The target is a putative ferredoxin from Acinetobacter calcoaceticus.

Target sequence: MLSQVATPDECLRCGACCAHFRVSFYWAEAELMEEHLVEPLTPVYSCMRGTNQPEPRCQALTGEIGKEVGCSIYAVRSSTCREVQIADEQCNKARLAHQLIPLIQVSPADSENDHDYDQVS

Starting nanobody, numbered sequentially along the chain: EVKLVESGGGLVQPGGSLRLSCAASGFTISDYEMAWYRQTPGKQRDLVADIESDGPTYYGDSVKGRFTISRDNTKNTVYLQMNSLKPEDTAVYYCTAWPTLSSIGLQQPLSWGQGTQVTVSS

Predicted starting complex, target first:
Amino acid sequence: MLSQVATPDECLRCGACCAHFRVSFYWAEAELMEEHLVEPLTPVYSCMRGTNQPEPRCQALTGEIGKEVGCSIYAVRSSTCREVQIADEQCNKARLAHQLIPLIQVSPADSENDHDYDQVS
Amino acid sequence: EVKLVESGGGLVQPGGSLRLSCAASGFTISDYEMAWYRQTPGKQRDLVADIESDGPTYYGDSVKGRFTISRDNTKNTVYLQMNSLKPEDTAVYYCTAWPTLSSIGLQQPLSWGQGTQVTVSS
Repeated sequence: MLSQVATPDECLRCGACCAHFRVSFYWAEAELMEEHLVEPLTPVYSCMRGTNQPEPRCQALTGEIGKEVGCSIYAVRSSTCREVQIADEQCNKARLAHQLIPLIQVSPADSENDHDYDQVS
Repeated sequence: EVKLVESGGGLVQPGGSLRLSCAASGFTISDYEMAWYRQTPGKQRDLVADIESDGPTYYGDSVKGRFTISRDNTKNTVYLQMNSLKPEDTAVYYCTAWPTLSSIGLQQPLSWGQGTQVTVSS
């Protein structure tokens, strides 16, 4: 199975999780966001507009998944979005759904013997 | 295999009633939030009714007082009783199951069915 080593900036080229899950949060968080980007889910909870449907895509997601993306409200994004961790199970589920190569975190111990020693000798 | 099968939709006159059923297989609904949503072409999916695993229910404003969600854990089935139907209730109705006890987070339903069409017209 092909995989790709995770780098901190991969999310700028990905966007998959913003287009795979319902992104919901407590209604009070929506007060920091423009009304057209959010919608009520229940009397207590709200979600990002575009994420409560069979083919979700957050209204705040800009750009093209797998190429170059951004969040138009990054600084005030919900606590749900702030807790996303690269290469975790949800991240890779979303990546696979968008036909992107899954990410892995590789320990430094997986680095092979450095070729520098061979070059000096 | 996890599966939700909606049934009971159809054509009905204004003021009429329908009862939708959502039969679940491959999981036990008693531990899940169950919900009905509806969608018209070109619009986002709207919450119709929600029932938490521990009993509380919630309804969209446009259906409150007319629709009732219920569950029968022994039949592994969720129902939506729709009374006093109006033309604006015309939509495809979907049943969903959410595996968490809260409606916050990065969520994905266990399944979305094909839906059942409800058409309210004279």

Every structure and outcome described here is a model's prediction, and none is an experimental measurement.

## Variant 1: G105F and Q108E

Both changes lie in the binder's CDR3 loop, where Gly105 hydrogen-bonds through its backbone to target Ser24, and Gln108 bonds to target His20 and rests against Phe21. Predicted affinity registers slightly up, and this variant becomes the template.

Phe105 keeps the backbone pairing and lays its ring against target Ser24, Tyr45 and Thr80. Glu108 retains the His20 bond and adds a salt bridge to target Lys93. Either the added surface or the complementary charge could explain the gain.

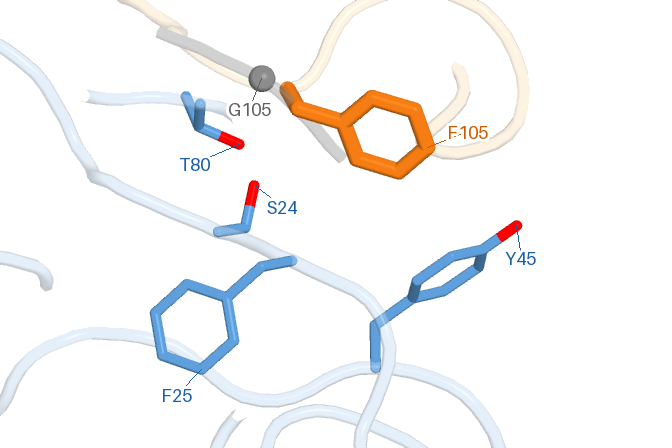
G105F, with the old residue in gray, the new in orange, and target Ser24, Phe25, Tyr45 and Thr80 in blue. These views use one predicted model apiece and draw its polar contacts as dashes; the text follows the consensus of the predictions, so the two can differ.

## Variant 2: E52Y and S102H

Glu52 in CDR2 only grazes target Thr42, as Ser102 in CDR3 does target Tyr45. In silico, these changes should leave affinity about the same, and the template stands.

Tyr52 now rests on Thr42, but His102 finds no lasting partner, and binder Leu101 and Leu106 lose some packing. Small gains and losses may cancel.

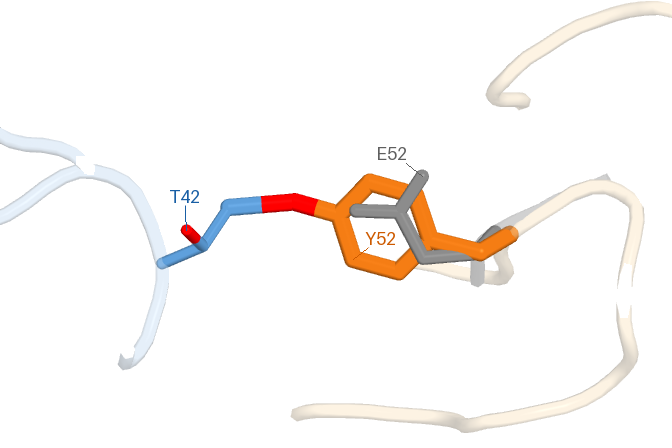
E52Y beside target Thr42.

## Variant 3: I29V and E52Y

The replacement of binder Glu52, at the fringe of target Thr42, is now paired with a change at CDR1 Ile29, which has no stable contact. The effect on predicted affinity is negligible, and neither change is kept.

Tyr52 reaches target Leu41 and Thr42, while Val29 stays out of the interface. Extra packing on this target strand appears to be worth little.

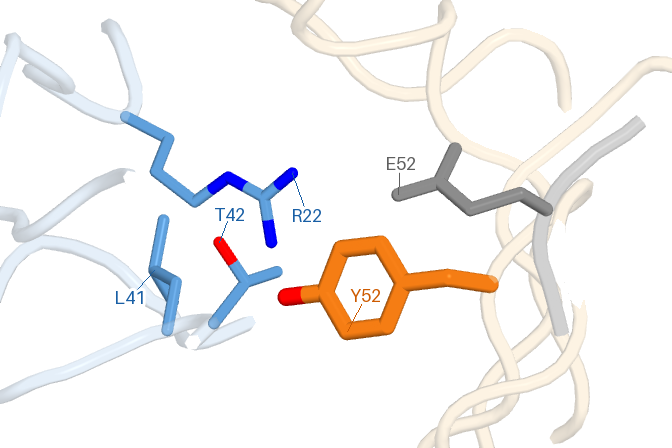
E52Y with target Arg22, Leu41 and Thr42.

## Variant 4: T57I, P99R and P109K

Thr57 in CDR2 and Pro99 and Pro109 in CDR3 all lack a steady hold on the target. Predicted affinity comes out sharply up, and all three changes enter the template.

Lys109 lies along target Pro54 and hydrogen-bonds to its backbone, a role suited to a long chain ending in a donor. Binder Leu101 moves from target Tyr45 to Phe21 and Gln90. Ile57 makes no stable contact, and Arg99 sits near the like charge of target Lys93. Lys109 is the most evident contributor, but removing the prolines may also let the loop settle differently, and the effects cannot be separated.

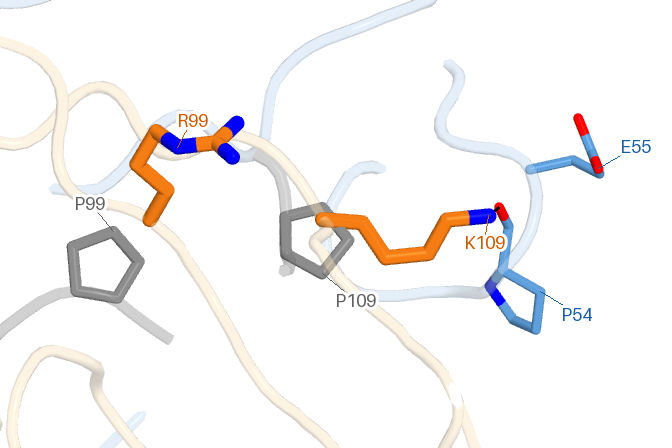
P109K and P99R with target Pro54 and Glu55.

## Variant 5: L106Y and E108N

Binder Leu106 nestles among target Phe21, Thr80 and Gln90, while binder Glu108 engages His20, Phe21 and Lys93. By computation, the pair should greatly lower affinity, and it is discarded.

The variant cannot be placed reliably on the target, so there are no new contacts to interpret. Tyrosine may be too bulky for the leucine's site, and neutral asparagine cannot form the salt bridge.

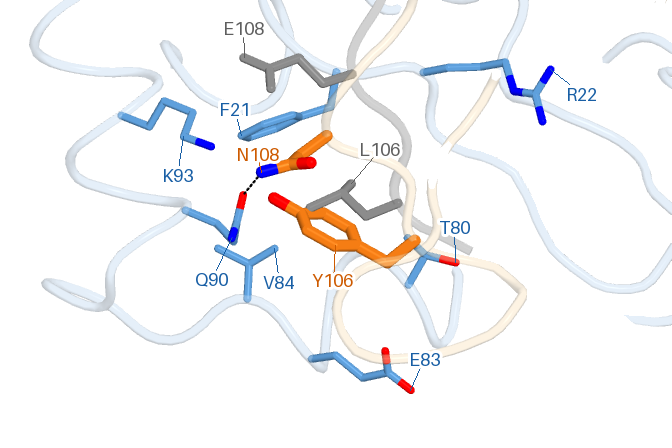
L106Y and E108N with target residues including Phe21, Thr80, Gln90 and Lys93.

## Variant 6: I104H and K109P

In the template's CDR3, Ile104 leans on target Glu83 and Lys109 holds the backbone of target Pro54. What these changes do to the binder is lower its predicted affinity, so the template remains.

His104 gains a hydrogen bond to Glu83. Pro109 touches target Pro56 but has no donor for Pro54, a loss that plausibly outweighs the gain.

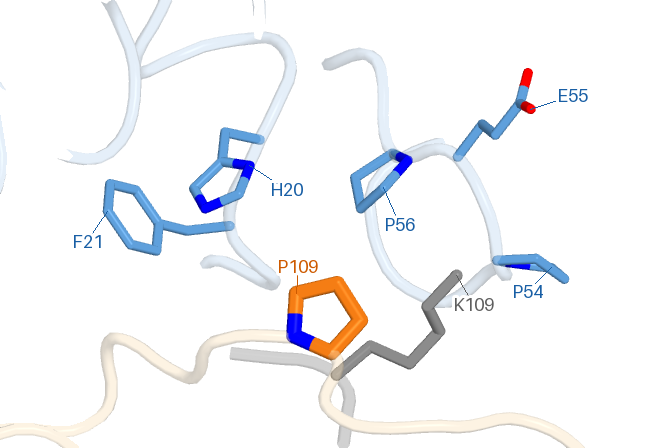
K109P with target His20, Phe21, Pro54, Glu55 and Pro56.

## Variant 7: S103H, F105G and L106M

Within CDR3, Ser103 skims target Glu83, Phe105 covers target Ser24 to Tyr26 and Tyr45, and Leu106 meets target Phe21, Thr80 and Gln90. Modelled affinity is slightly down, and the variant is set aside.

Gly105 preserves the backbone bonds to Ser24 without the ring's packing, and His103 remains marginal. Met106 gives up Gln90 but extends to target Cys17, Val23 and Val84, which may partly compensate for the missing ring.

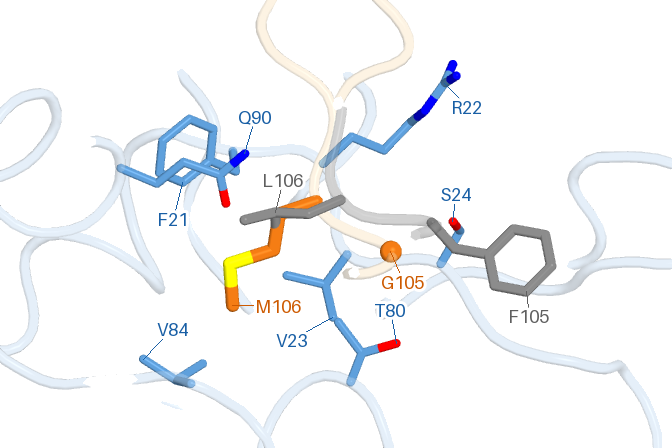
L106M and F105G with target residues including Phe21, Val23, Ser24, Thr80 and Val84.

## Variant 8: E52W and K109F

Aromatic rings replace binder Glu52, which has no steady contact in this template, and Lys109, the partner of target Pro54. In silico, affinity should fall, and the template is retained.

Trp52 spreads over target Leu41, Thr42 and Tyr45. Phe109 still touches Pro54 but cannot bond to it, and framework Tyr37 and Arg45 lose their hydrogen bonds to target Asn52, with Tyr37 also releasing Arg22. Added nonpolar surface seems a poor substitute for these polar contacts.

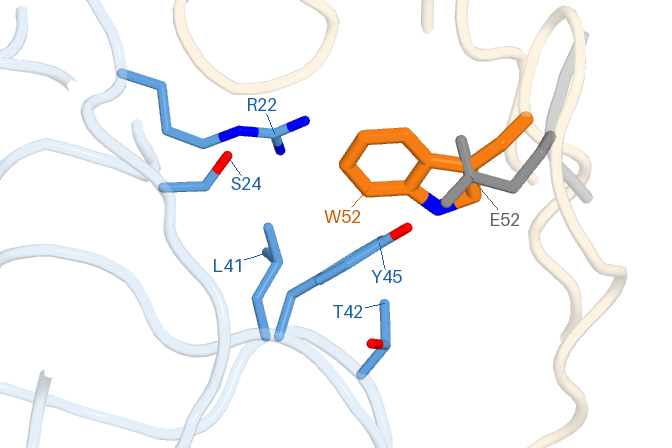
E52W with target Arg22, Ser24, Leu41, Thr42 and Tyr45.

## Variant 9: I104H and F105H

Binder Ile104 rests against target Glu83, and Phe105 pairs with the backbone of target Ser24 while covering the nearby aromatic residues. The effect of the two histidines is a large rise in predicted affinity, making this the new template.

His104 hydrogen-bonds to target Ser79 and makes a backbone bond with Thr80. His105 trades the backbone-to-backbone pairing and some packing for a side-chain bond to Ser24, still touching Tyr45. Binder Ser102 also gains a bond to Glu83. Polar rings probably suit this hydroxyl-rich, acidic surface better than hydrocarbons do. Since I104H also appears in the unsuccessful variant 6, any benefit from it may depend on His105 or Lys109.

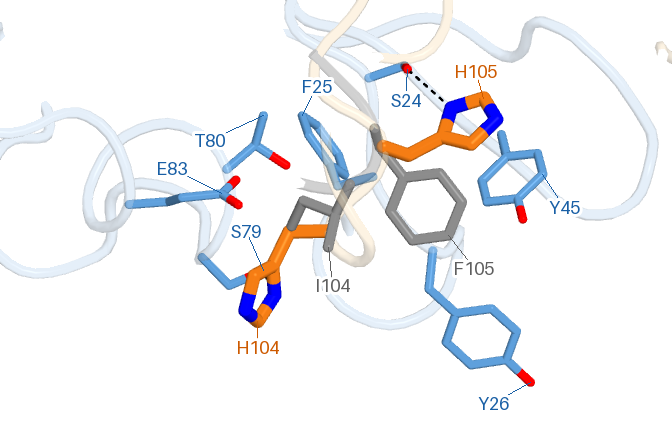
F105H and I104H with target residues including Ser24, Tyr45, Ser79, Thr80 and Glu83.

## Variant 10: H104I and E108Q

Binder His104 engages target Ser79, Thr80 and Glu83, and binder Glu108 bonds to His20 and Lys93. With both starting residues restored, predicted affinity is far down, and the template stays.

Ile104 keeps only its packing on Glu83, and Gln108 scarcely reaches the target. The loss of polar anchors at two separate sites is the likely cause.

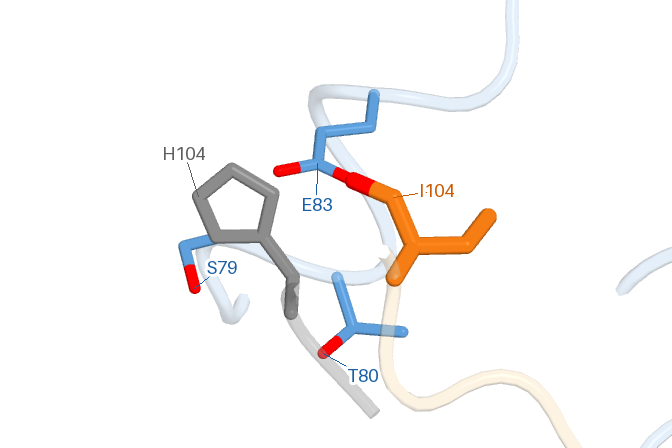
H104I with target Ser79, Thr80 and Glu83.

## Variant 11: Y32V and K109P

Tyr32 in CDR1 has no regular partner, whereas binder Lys109 bonds to target Pro54. According to the model, these changes should weaken binding, and they are dropped.

Val32 remains uninvolved. Pro109 leaves Pro54 for target His20, which loses its bond to binder Glu108. As in variant 6, the proline is the more probable culprit.

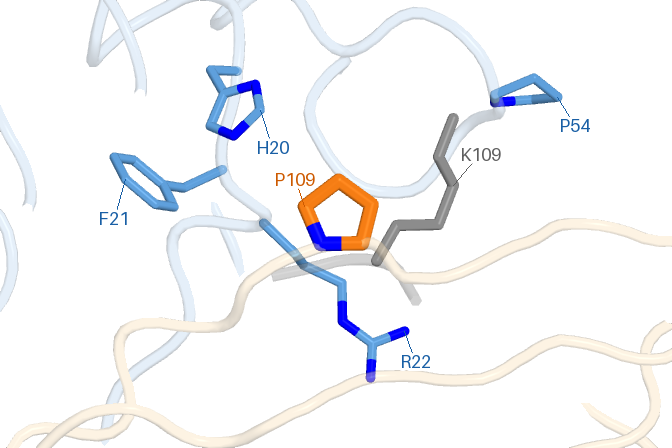
K109P with target His20, Phe21, Arg22 and Pro54.

## Variant 12: S102H and H105F

Binder Ser102 bonds to target Glu83, while binder His105 bonds to Ser24 and touches Tyr45. Together the changes lower predicted affinity, leaving the template as it is.

His102 turns to target Gln90, and Phe105 packs broadly, but the unchanged binder His104 loses contacts with target Ser79, Thr80 and Glu83. This suggests that His104 relies on its neighbours for positioning.

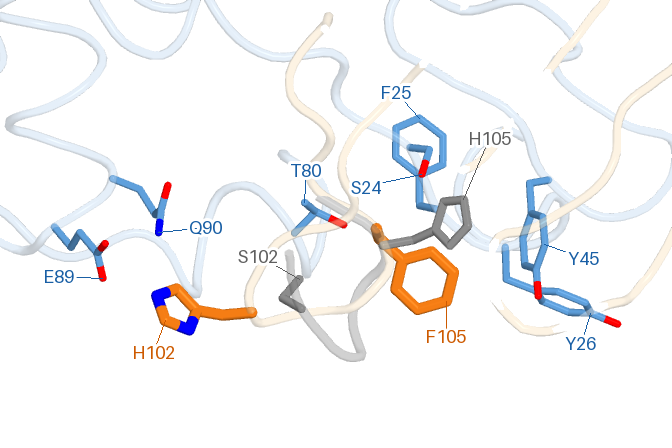
H105F and S102H with target residues including Ser24, Phe25, Tyr45, Thr80 and Gln90.

## Variant 13: Y58Q and K109L

Tyr58 in CDR2 lies on target Thr42 and Pro43, and Lys109 in CDR3 bonds to target Pro54. Computed affinity registers down, and neither change is adopted.

Gln58 preserves the packing and adds a bond to Thr42, whereas Leu109 only brushes target Gln53 and Pro54. Like proline and phenylalanine, leucine lacks a side-chain donor, which may explain why each accompanies a decline.

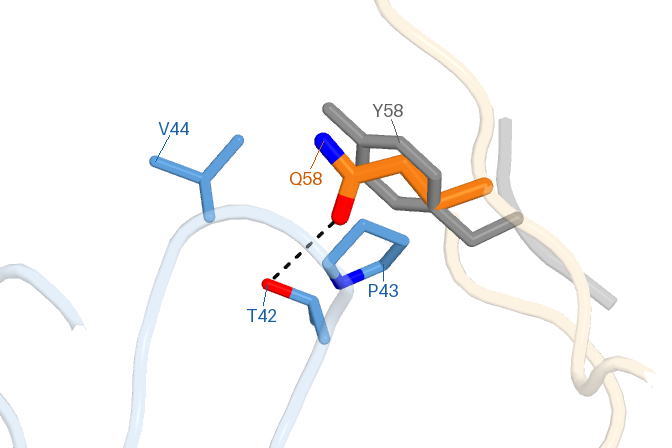
Y58Q with target Thr42, Pro43 and Val44.

## Variant 14: S102H and H104P

Binder Ser102 and His104 together hold the target's helical stretch at Ser79, Thr80 and Glu83. In silico, replacing them should reduce affinity, so the template is kept.

His102 has no persistent contact, Pro104 merely grazes target Ser24, and binder His105 loses its side-chain bond to that serine. Proline cannot donate hydrogen bonds and may also distort the loop.

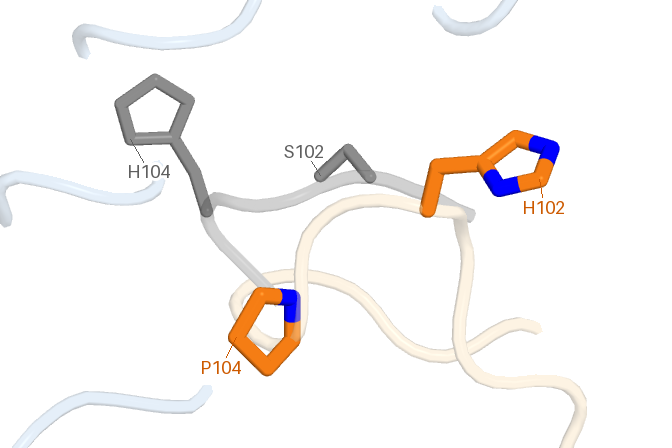
H104P and S102H, with the old binder laid onto the new pose and no target residue near enough to draw.

## Variant 15: E52Y, H104P and H105F

Binder Glu52 lightly touches target Thr42, His104 holds the target's Ser79 helix, and His105 engages target Ser24 and Tyr45. These changes cut predicted affinity severely and are not carried forward.

Tyr52 stays peripheral, Pro104 disengages, and binder Ser102 switches from target Glu83 to Gln90. Phe105 packs widely, but apparently cannot make up for the polar bonds lost with the histidines.

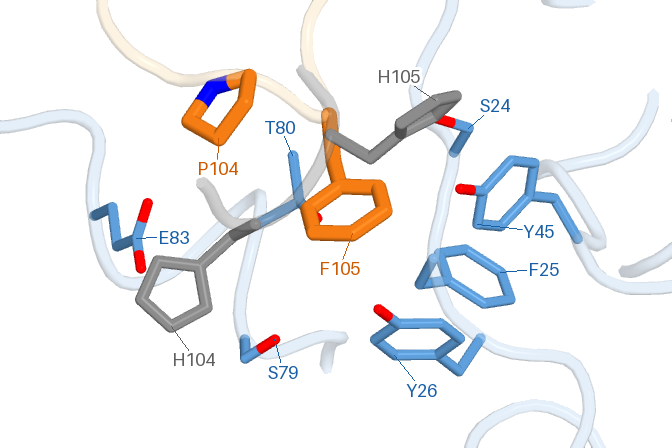
H105F and H104P with target residues including Ser24, Tyr45, Ser79, Thr80 and Glu83.

## Variant 16: W98Q, L101Y and H105D

In CDR3, Trp98 lies against target Arg22, Leu101 against target Phe21, and His105 against target Ser24 and Tyr45. Predicted affinity is steeply down, and the variant is rejected.

The binder shifts on the target. Gln98 bonds to Arg22, but Tyr101 finds no stable contact, and Asp105 lies near target Glu83. Repulsion between these acids and the lost packing could both contribute.

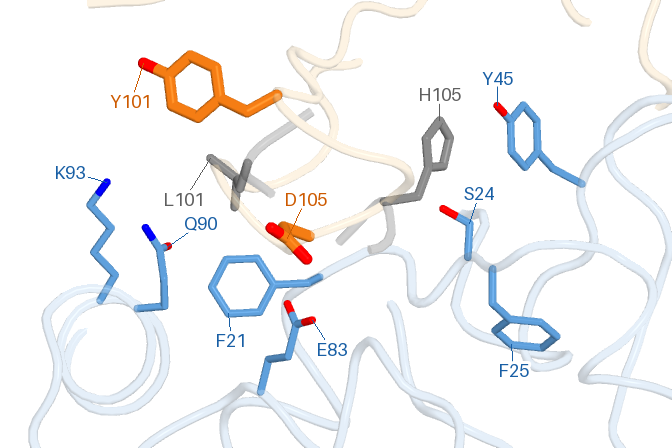
H105D and L101Y with target residues including Phe21, Ser24, Tyr45 and Glu83.

## Variant 17: H105F and Q107I

Binder His105 bonds to target Ser24, while binder Gln107 pairs with the backbone of Arg22 and bonds through its side chain to both target residues. By computation, the changes should lower affinity greatly, and the template stands.

No dependable binding arrangement emerges. Because phenylalanine at 105 is accommodated in earlier templates, suspicion falls on Ile107, which cannot reproduce the glutamine's side-chain bonds, although it is not tested alone.

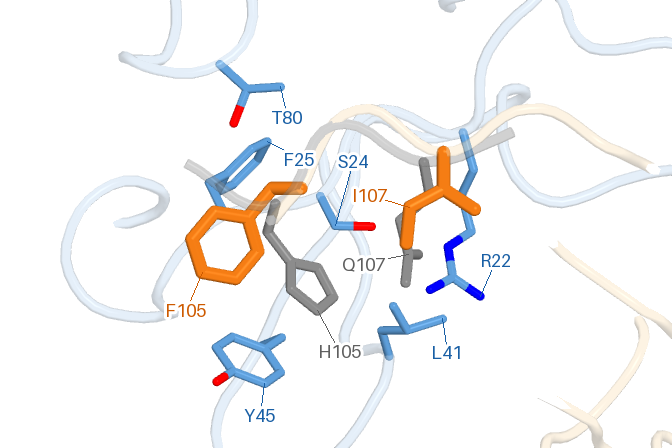
H105F and Q107I with target residues including Arg22, Ser24 and Tyr45.

## Variant 18: L101N and E108L

Binder Leu101 touches target Phe21, and binder Glu108 bonds to His20 and forms the salt bridge with Lys93. The result for this binder is much lower predicted affinity, and the changes are not kept.

Asn101 moves to target Gln90. Leu108 rests on His20 and Phe21 without any polar bond. Every variant that removes Glu108 fares far worse in the predictions, which suggests that its charge matters, though each carries a second change.

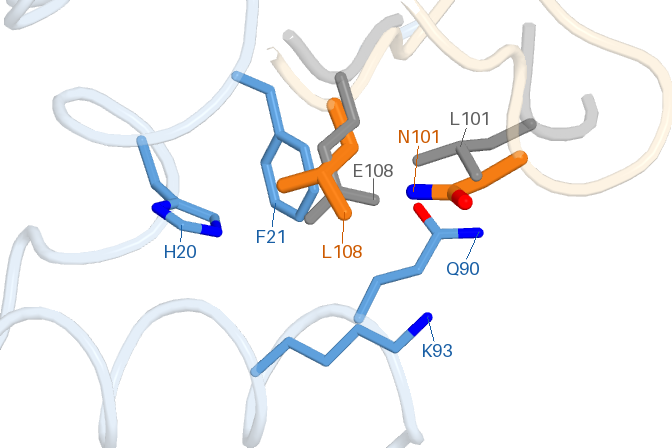
E108L and L101N with target His20, Phe21, Gln90 and Lys93.

## What the predictions favor

The best design is variant 9, predicted to bind far better than the starting nanobody and with a confidently modelled interface. It differs from the start by T57I, P99R, I104H, G105H, Q108E and P109K.

Final sequence: EVKLVESGGGLVQPGGSLRLSCAASGFTISDYEMAWYRQTPGKQRDLVADIESDGPIYYGDSVKGRFTISRDNTKNTVYLQMNSLKPEDTAVYYCTAWRTLSSHHLQEKLSWGQGTQVTVSS

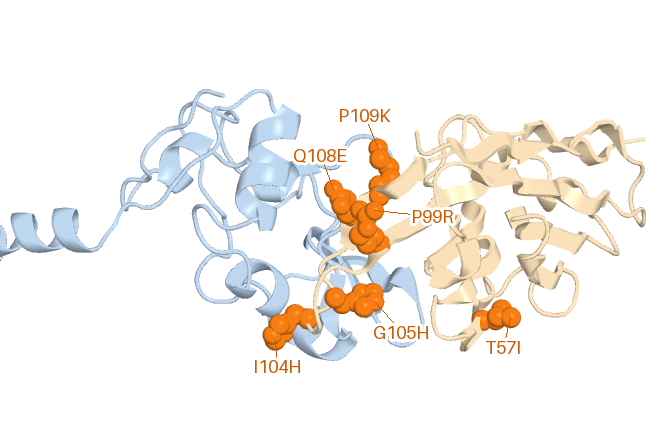
The final complex, with the target in pale blue, the binder in pale orange and the changed side chains as orange spheres.

The predictions favor a CDR3 that matches the target's polar groups around a small hydrophobic centre. Binder Ser102 and His104 supply hydrogen bonds to the target's Ser79 to Glu83 stretch, while a polar ring at 105 and a glutamine at 107 engage target Ser24 and Arg22. Leucines at 101 and 106 cover target Phe21. Position 108 is best served by an acid facing target His20 and Lys93, and position 109 by a long donor reaching the backbone of target Pro54. In support, binder Glu33, Tyr37 and Trp98 surround target Arg22, and framework Arg45 and Trp112 meet the target loop from Asn52 to Pro54.

Because the changes are always made in combination, the cautions are inferences. The predictions disfavor proline at binder position 104, an acid at 105, tyrosine at 106, a neutral residue at 108, and nonpolar side chains at 107 or 109. Aromatic residues at 52 and histidine at 102 show no benefit. On this target, added packing is seldom expected to repay the loss of a well-placed hydrogen bond or salt bridge.